Antibody Fv designs against a discoidin domain-containing protein from Actinomycetes

Target sequence: MYSVSRANDADPNSYWESANNAFPQSLGADLGSQTTVSRLVLRLPAGWGARTETLSVLTSTDGNSWSTAKASAGYGFDPATGNTVTVTFPATSARHLRVTFTGNTGWPAAQLSDIQAYAS

Starting heavy and light chains, each numbered sequentially: VH: EVQLVESGGGLVKPGGSLKLSCAASGFTFSKLEMSWVRQSPEKRLEWVAEVNGSENNKYYPDTLTGRFTISRDNAKNTLYLEMTSLRSEDTAMYYCASEEGDKQYWGQGTLVTVSA VL: DIVMTQSPSSLAVSVGEKVTMSCRSSQSLDTGDGLYSVLAWFQQKPGQSPKMLIYWAKKRASGVPDRFTGSGSGTDFTLTISSVQAEDLAVYYCKQDFYPYTFGGGTKLEIK

Structure prediction before any mutation:
Amino acid sequence: MYSVSRANDADPNSYWESANNAFPQSLGADLGSQTTVSRLVLRLPAGWGARTETLSVLTSTDGNSWSTAKASAGYGFDPATGNTVTVTFPATSARHLRVTFTGNTGWPAAQLSDIQAYAS
Amino acid sequence: EVQLVESGGGLVKPGGSLKLSCAASGFTFSKLEMSWVRQSPEKRLEWVAEVNGSENNKYYPDTLTGRFTISRDNAKNTLYLEMTSLRSEDTAMYYCASEEGDKQYWGQGTLVTVSA
Amino acid sequence: DIVMTQSPSSLAVSVGEKVTMSCRSSQSLDTGDGLYSVLAWFQQKPGQSPKMLIYWAKKRASGVPDRFTGSGSGTDFTLTISSVQAEDLAVYYCKQDFYPYTFGGGTKLEIK
């Protein structure tokens, strides 16, 4: 499991946000070693209102050559389910992840508080 | 209990300025995006401005950019709207609003009238 | 900007009757593979501020009675009140959530 968040201050509501009106925007994560990945769990702060973010998932073994693990699609962050989204894709070996955002209905920028990667 | 209370409305001449306030209580103000929405005498609703919790991002419709400024003071749990170069079409009830979870909170509004 | 058009502009019904009202957008409000439509419905009773009833076209907000149902996708959306109550006297607005946010002109519901 790997987690990327703004929470180095122990605030569970910390989040990353890109510049306004500047889609596409990307957030990268380095898993530390080549790892099998088939599922991401993405979160926004639990107290936020519902929004949809349009995003894709890319993977890389070397940080230079990127493959699309999940094509762009809209994902609903629903406070009724904890503002948590699961993205699944065929298992791939990767060290580096990139989430690329092209839209957000809650704010005109990419937003994310947590990303966790799983082998299964 | 969540409360949002707007104030600062009144009668102002065209070209004038006004600063609205919204006092918030009953939720964690600094964590949430806040917005202003106005309602004309014809009952049309229009989004006016939005600010994120930390106040490092603000957004406005193009038609209001440069005339209206949203701001917040998280220490005082207060949202503001500074309006300049006011026109008769800015006459409206101004509401502050927020969204927490699947709930939306709206104040009761403050009336701004722009008339010669 | 996305234009939101509501119809009818007003209607009057008796308590217990079923009501439908329409909202059309000038472009699709669907996201992704059509899993979500970013359309909300609001109720504004006389002398009150608006209250959200429905988000994502079909999801009832917390505390909203079961008689309120949202439906539709793409550019065509409907709010249905299955059995109107006296307290449902209000103006109903749709709102789309792509930036910039825009509202429909409203449908006024009157009780005979």

All structures and binding outcomes here are model predictions, with nothing measured in an assay.

1. Predicted effect of heavy E55D and heavy D102T on target engagement: improved relative to the starting design. In CDR-H3, heavy D102 only grazes target P79, whereas threonine rests against P79 and A80. An uncharged side chain with a methyl group plausibly suits this nonpolar patch. Heavy 55 makes no lasting contact either way, though the swaps are not separated. This design becomes the current lead.

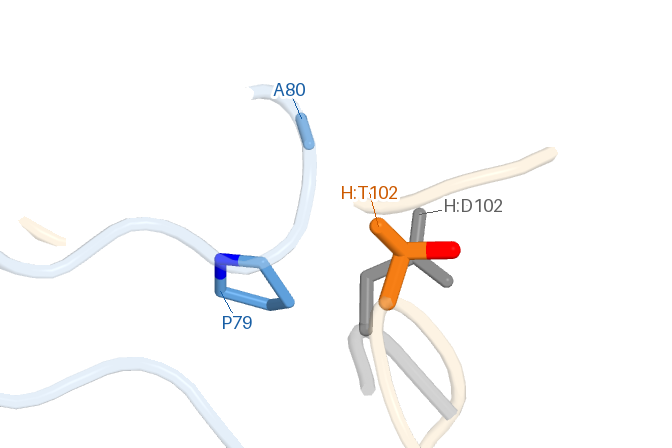
Heavy D102T beside target P79 and A80, with the old side chain gray, the new one orange and target residues blue. The close-ups each come from a single predicted structure, whose polar contacts are dashed; the text counts only contacts that most of the models share.

2. Change: light F98W and light Y101H. Predicted verdict: stabilizing for binding. In CDR-L3, light F98 meets only target T105, while the larger tryptophan also covers T54, G103 and N104. Light H101 gives up the tyrosine's hydrogen bond to the T105 backbone, so the broader ring at 98 is the likelier source of the gain. Both swaps carry forward.

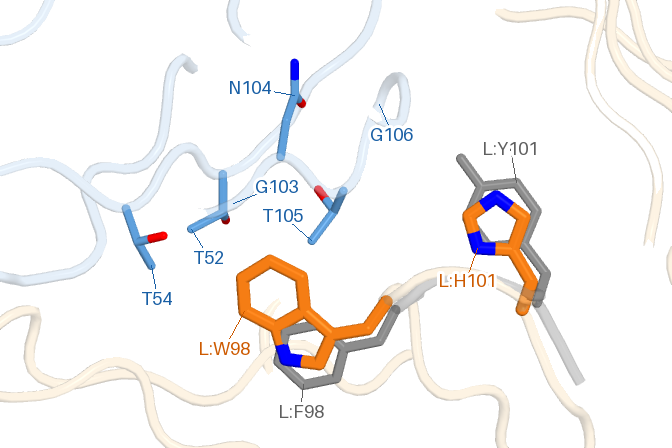
Light F98W and Y101H with target T54, G103, N104 and T105.

3. Light Y36M with light Y99N is expected to leave binding about as it is. Light Y99 lies along target T105 to P108 and hydrogen-bonds to the G106 and W107 backbone; asparagine merely brushes P108. In CDR-L1, light M36 keeps target G76 and trades G74 for T52. The contacts do not explain why losing so much costs so little. The current lead stays.

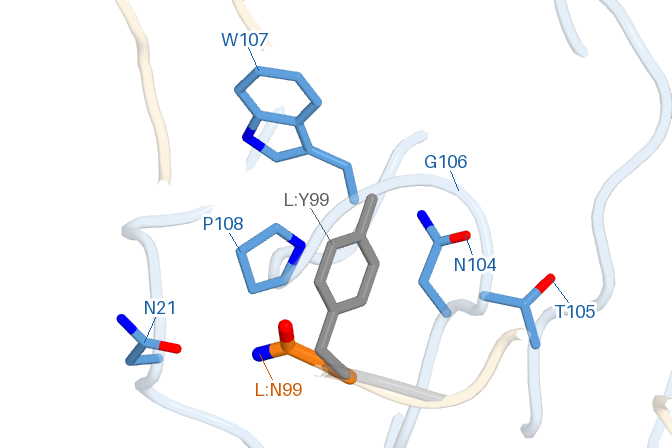
Light Y99N with target T105, G106, W107 and P108.

4. Predicted effect of heavy T102D and light Y36F on target engagement: reduced relative to the current lead. Restoring aspartate at heavy 102 gives up the fit against target P79 and A80, while light F36 keeps G76 but loses G74. The result agrees with a preference for threonine at 102, although either swap could contribute. Neither is kept.

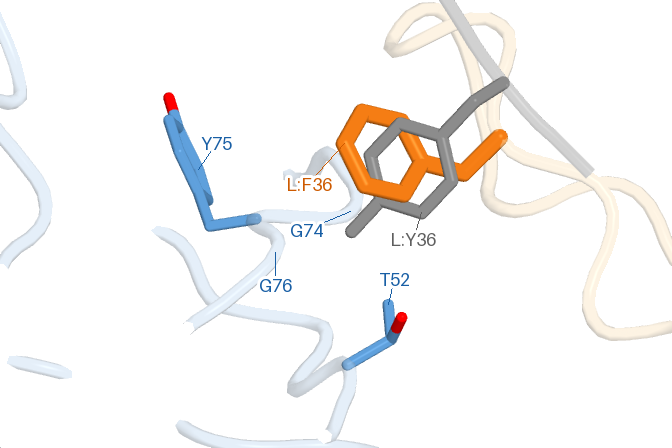
Light Y36F with target G74, Y75 and G76.

5. Change: heavy V51P and heavy G101R. Predicted verdict: strongly destabilizing for binding. Heavy R101 keeps the glycine's backbone hydrogen bond with target G47 and adds one to the A46 backbone. Heavy 51, in CDR-H2, hardly reaches target W107 in either form, but heavy E33 loses its contact with that ring. Backbone strain from adding proline or removing glycine may explain more than the contacts do. Both swaps are dropped.

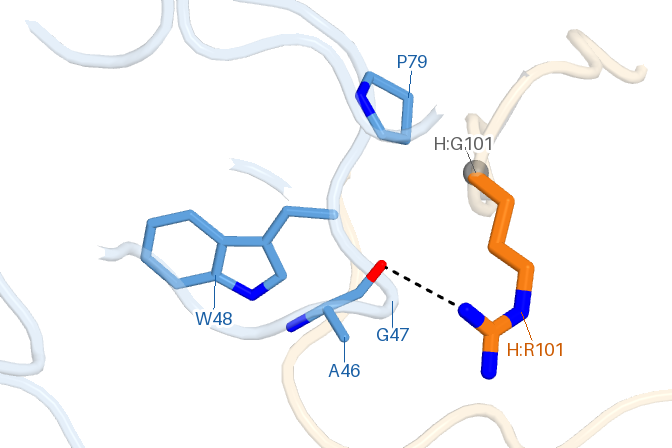
Heavy G101R with target A46, G47 and W48.

6. Heavy G101P with light Y99M is expected to weaken binding greatly. The model cannot place this design reliably, so its contacts are unknown. Proline lacks a backbone NH and restricts the loop, which could disrupt heavy 101's pairing with target G47. Since asparagine was tolerated at light 99 in design 3, suspicion falls more on the proline. The current lead stands.

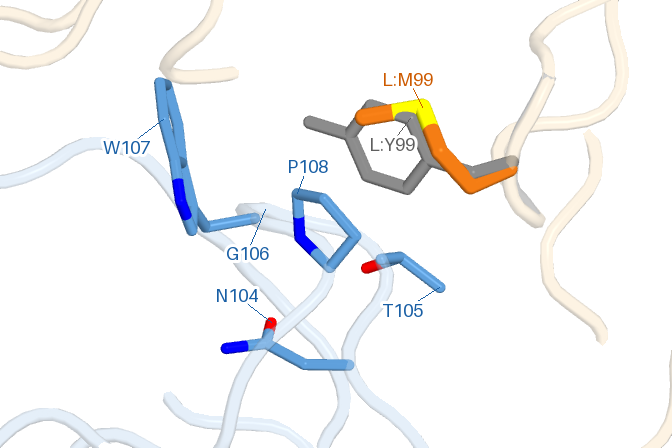
Light Y99M laid onto the earlier design's pose, with target T105, G106, W107 and P108.

7. Predicted effect of heavy T28S on target engagement: improved relative to the current lead. This CDR-H1 swap removes a methyl group, and neither residue makes lasting contact with the target. The contacts offer no explanation for the gain. Heavy S28 carries forward.

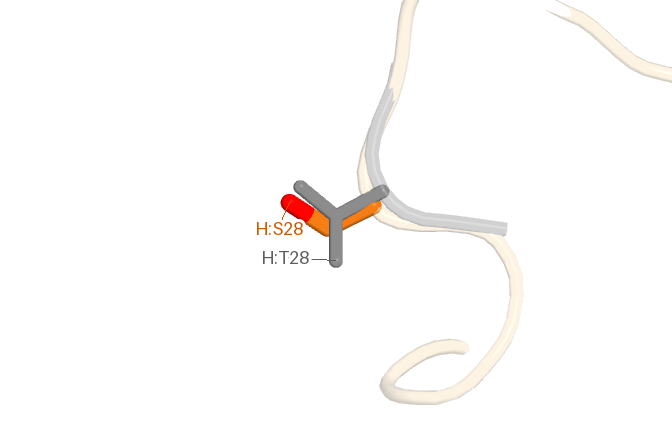
Heavy T28S, with no target residue close enough to be drawn.

8. Change: heavy K31H. Predicted verdict: neutral for binding. Lysine and histidine at this CDR-H1 position both lie against target N13 and hydrogen-bond to W48 through their own backbone. That bond needs no particular side chain, which probably explains the tolerance. The current lead keeps lysine.

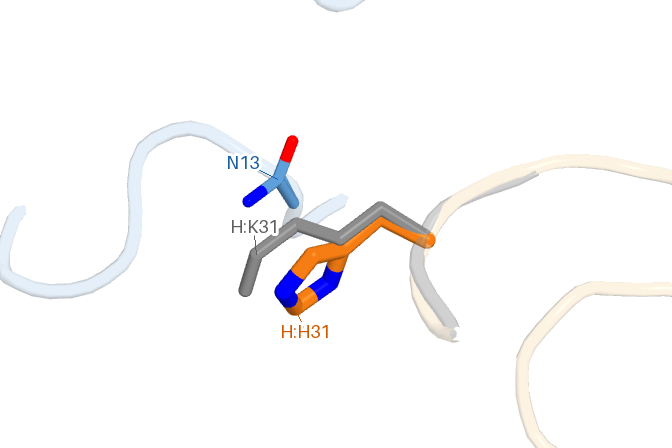
Heavy K31H beside target N13.

9. Light G34L with light W98Y is expected to weaken binding sharply. Light W98 spans target T54 and G103 to T105, but tyrosine only skims T105. Together with design 2, this suggests that a single ring is too small for the patch. Light 34 has no lasting target contact, though replacing its glycine could also distort CDR-L1. Neither swap is retained.

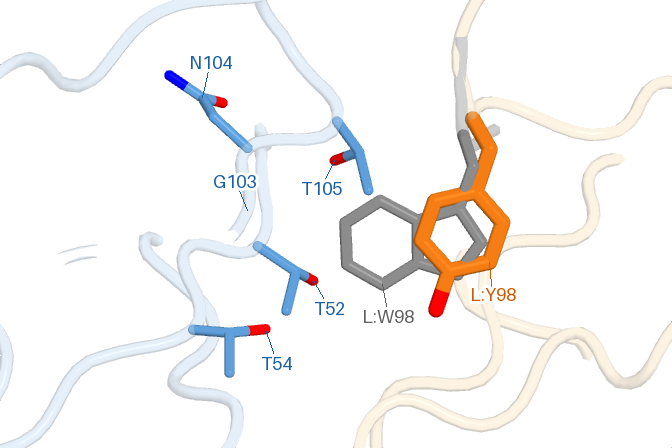
Light W98Y with target T54, G103, N104 and T105.

10. Predicted effect of heavy G53P and light L35K on target engagement: improved relative to the current lead. Previously out of contact, these positions now just reach target Y15 and G74, respectively. Meanwhile, heavy Y59 loses target N21, light W56 loses F77, and heavy E33 approaches the like-charged target E17. These changes do not account for the gain; proline may help by stiffening CDR-H2. This design becomes the current lead.

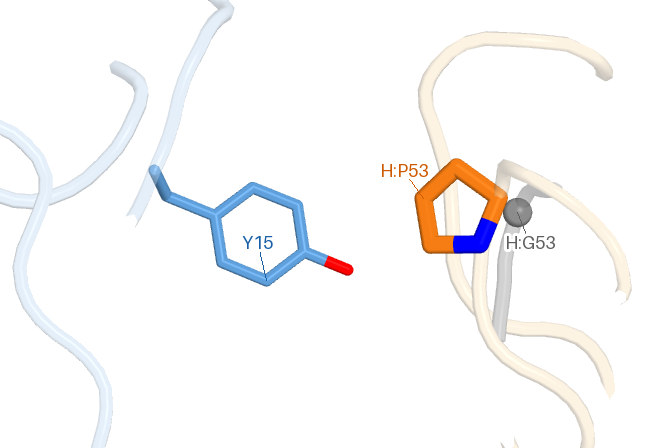
Heavy G53P beside target Y15.

11. Change: heavy K58V and heavy Y59V. Predicted verdict: neutral for binding. In CDR-H2, heavy 58 keeps its backbone hydrogen bond to target N20. Heavy V59 holds the tyrosine's contact with P108 and adds W107, so a compact nonpolar side chain appears adequate. Elsewhere, heavy S54 gains target Y15 while heavy E33 loses its hydrogen bond to Q111. The current lead is unchanged.

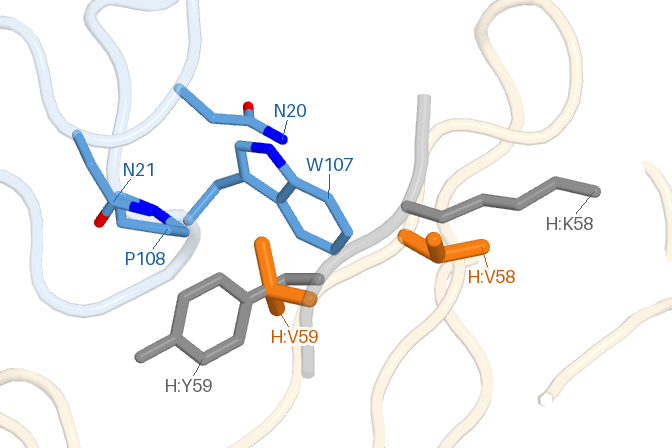
Heavy K58V and Y59V with target N20, N21, W107 and P108.

12. Heavy Y59Q with heavy E99Y is expected to weaken binding. Heavy Q59 keeps target P108, reaches W107 and adds hydrogen bonds to N20 and N21. Heavy 99, in CDR-H3, meets target G49 as either residue. Light V38 and D97 lose target T52 and T105, respectively, so the new polar bonds may not offset lost packing. Both swaps are set aside.

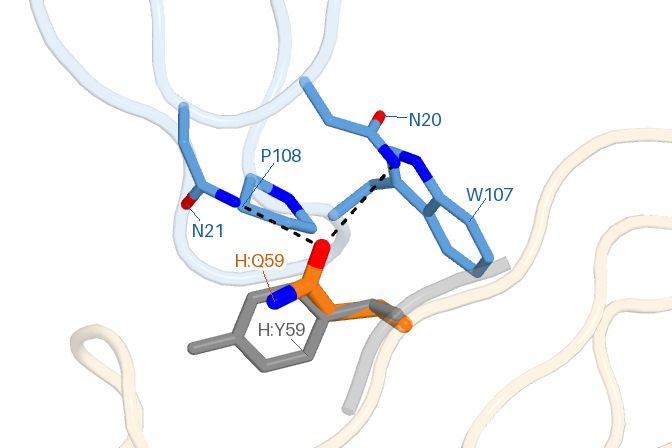
Heavy Y59Q with target N20, N21, W107 and P108.

13. Predicted effect of heavy Y59G and light D97E on target engagement: greatly reduced relative to the current lead. Glycine leaves target P108 uncovered, and the longer light E97 nearly loses the aspartate's contact with T105. Heavy N57 also loses its hydrogen bond to target N20. Thinner coverage of the target's T105 to P108 loop is a plausible cause. The current lead holds.

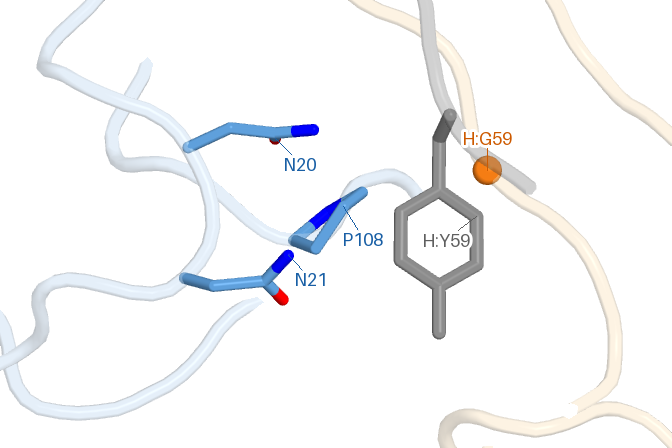
Heavy Y59G with target N20, N21 and P108.

14. Change: heavy N57G and light Y36R. Predicted verdict: destabilizing for binding. Heavy N57 hydrogen-bonds to target E17 and N20 and leans on W107, roles that glycine cannot fill. Light Y36 now covers target T52 and G74 to G76, with a hydrogen bond to the G76 backbone; arginine retains only a contact with G76. Either loss could matter, and neither swap is kept.

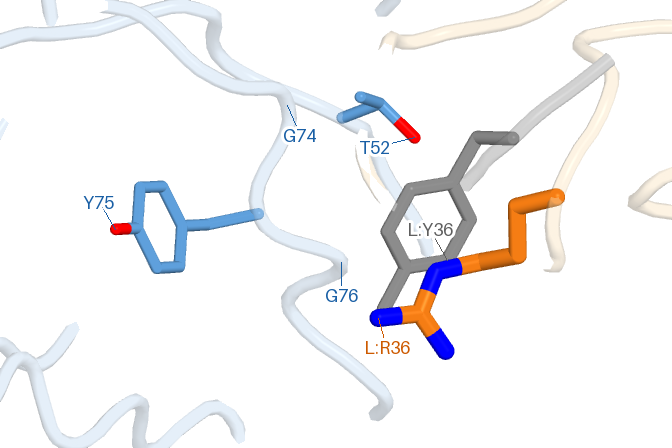
Light Y36R with target T52, G74, Y75 and G76.

15. Heavy Y59M with light Y36F is expected to weaken binding substantially. Heavy M59 meets target W107 and P108, as valine did, but neighboring heavy K58 loses its bond to N20. Light F36, lacking the hydroxyl, loses target G74 and the G76 hydrogen bond. Both designs containing F36 fare worse, though it is never tested alone and design 3 tolerated methionine there. The current lead remains.

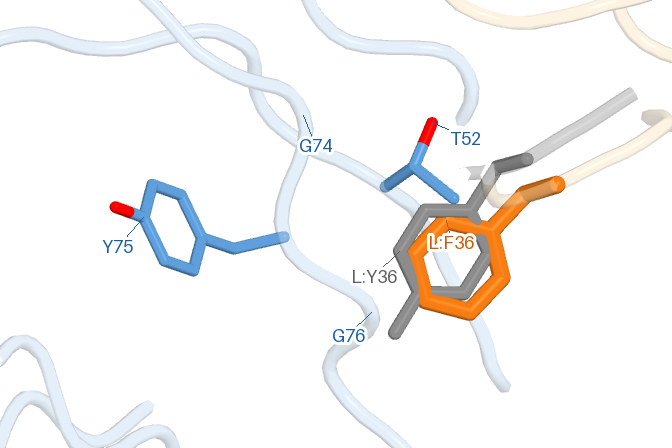
Light Y36F with target T52, G74, Y75 and G76.

Design 10 is the best overall and is predicted to bind far better than the start, with a confidently modelled interface. It carries heavy T28S, G53P, E55D and D102T, and light L35K, F98W and Y101H.

Final sequences: VH: EVQLVESGGGLVKPGGSLKLSCAASGFSFSKLEMSWVRQSPEKRLEWVAEVNPSDNNKYYPDTLTGRFTISRDNAKNTLYLEMTSLRSEDTAMYYCASEEGTKQYWGQGTLVTVSA VL: DIVMTQSPSSLAVSVGEKVTMSCRSSQSLDTGDGKYSVLAWFQQKPGQSPKMLIYWAKKRASGVPDRFTGSGSGTDFTLTISSVQAEDLAVYYCKQDWYPHTFGGGTKLEIK

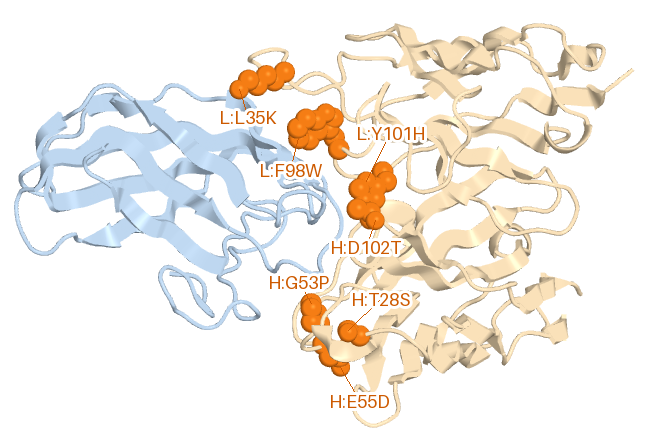
The final complex, with the target pale blue, the binder pale orange and side chains that differ from the start as orange spheres.

The predictions favor broad coverage of the target's G103 to P108 stretch: tryptophan at light 98, aspartate at light 97, and tyrosine or valine at heavy 59. Light Y99 also covers it, although one design tolerates its loss. Elsewhere they favor threonine at heavy 102 against target P79 and A80, tyrosine at light 36 along G74 to G76, asparagine at heavy 57 for E17 and N20, and glycine at heavy 101 beside G47. Salt bridges from heavy E33 to target R51 and light K59 to target D78 persist but are never tested by a swap.

The predictions argue against shrinking light 98, replacing heavy G101, returning aspartate to heavy 102, putting glycine at heavy 57 or 59, and using phenylalanine or arginine at light 36. These preferences come from paired swaps, so each remains an inference.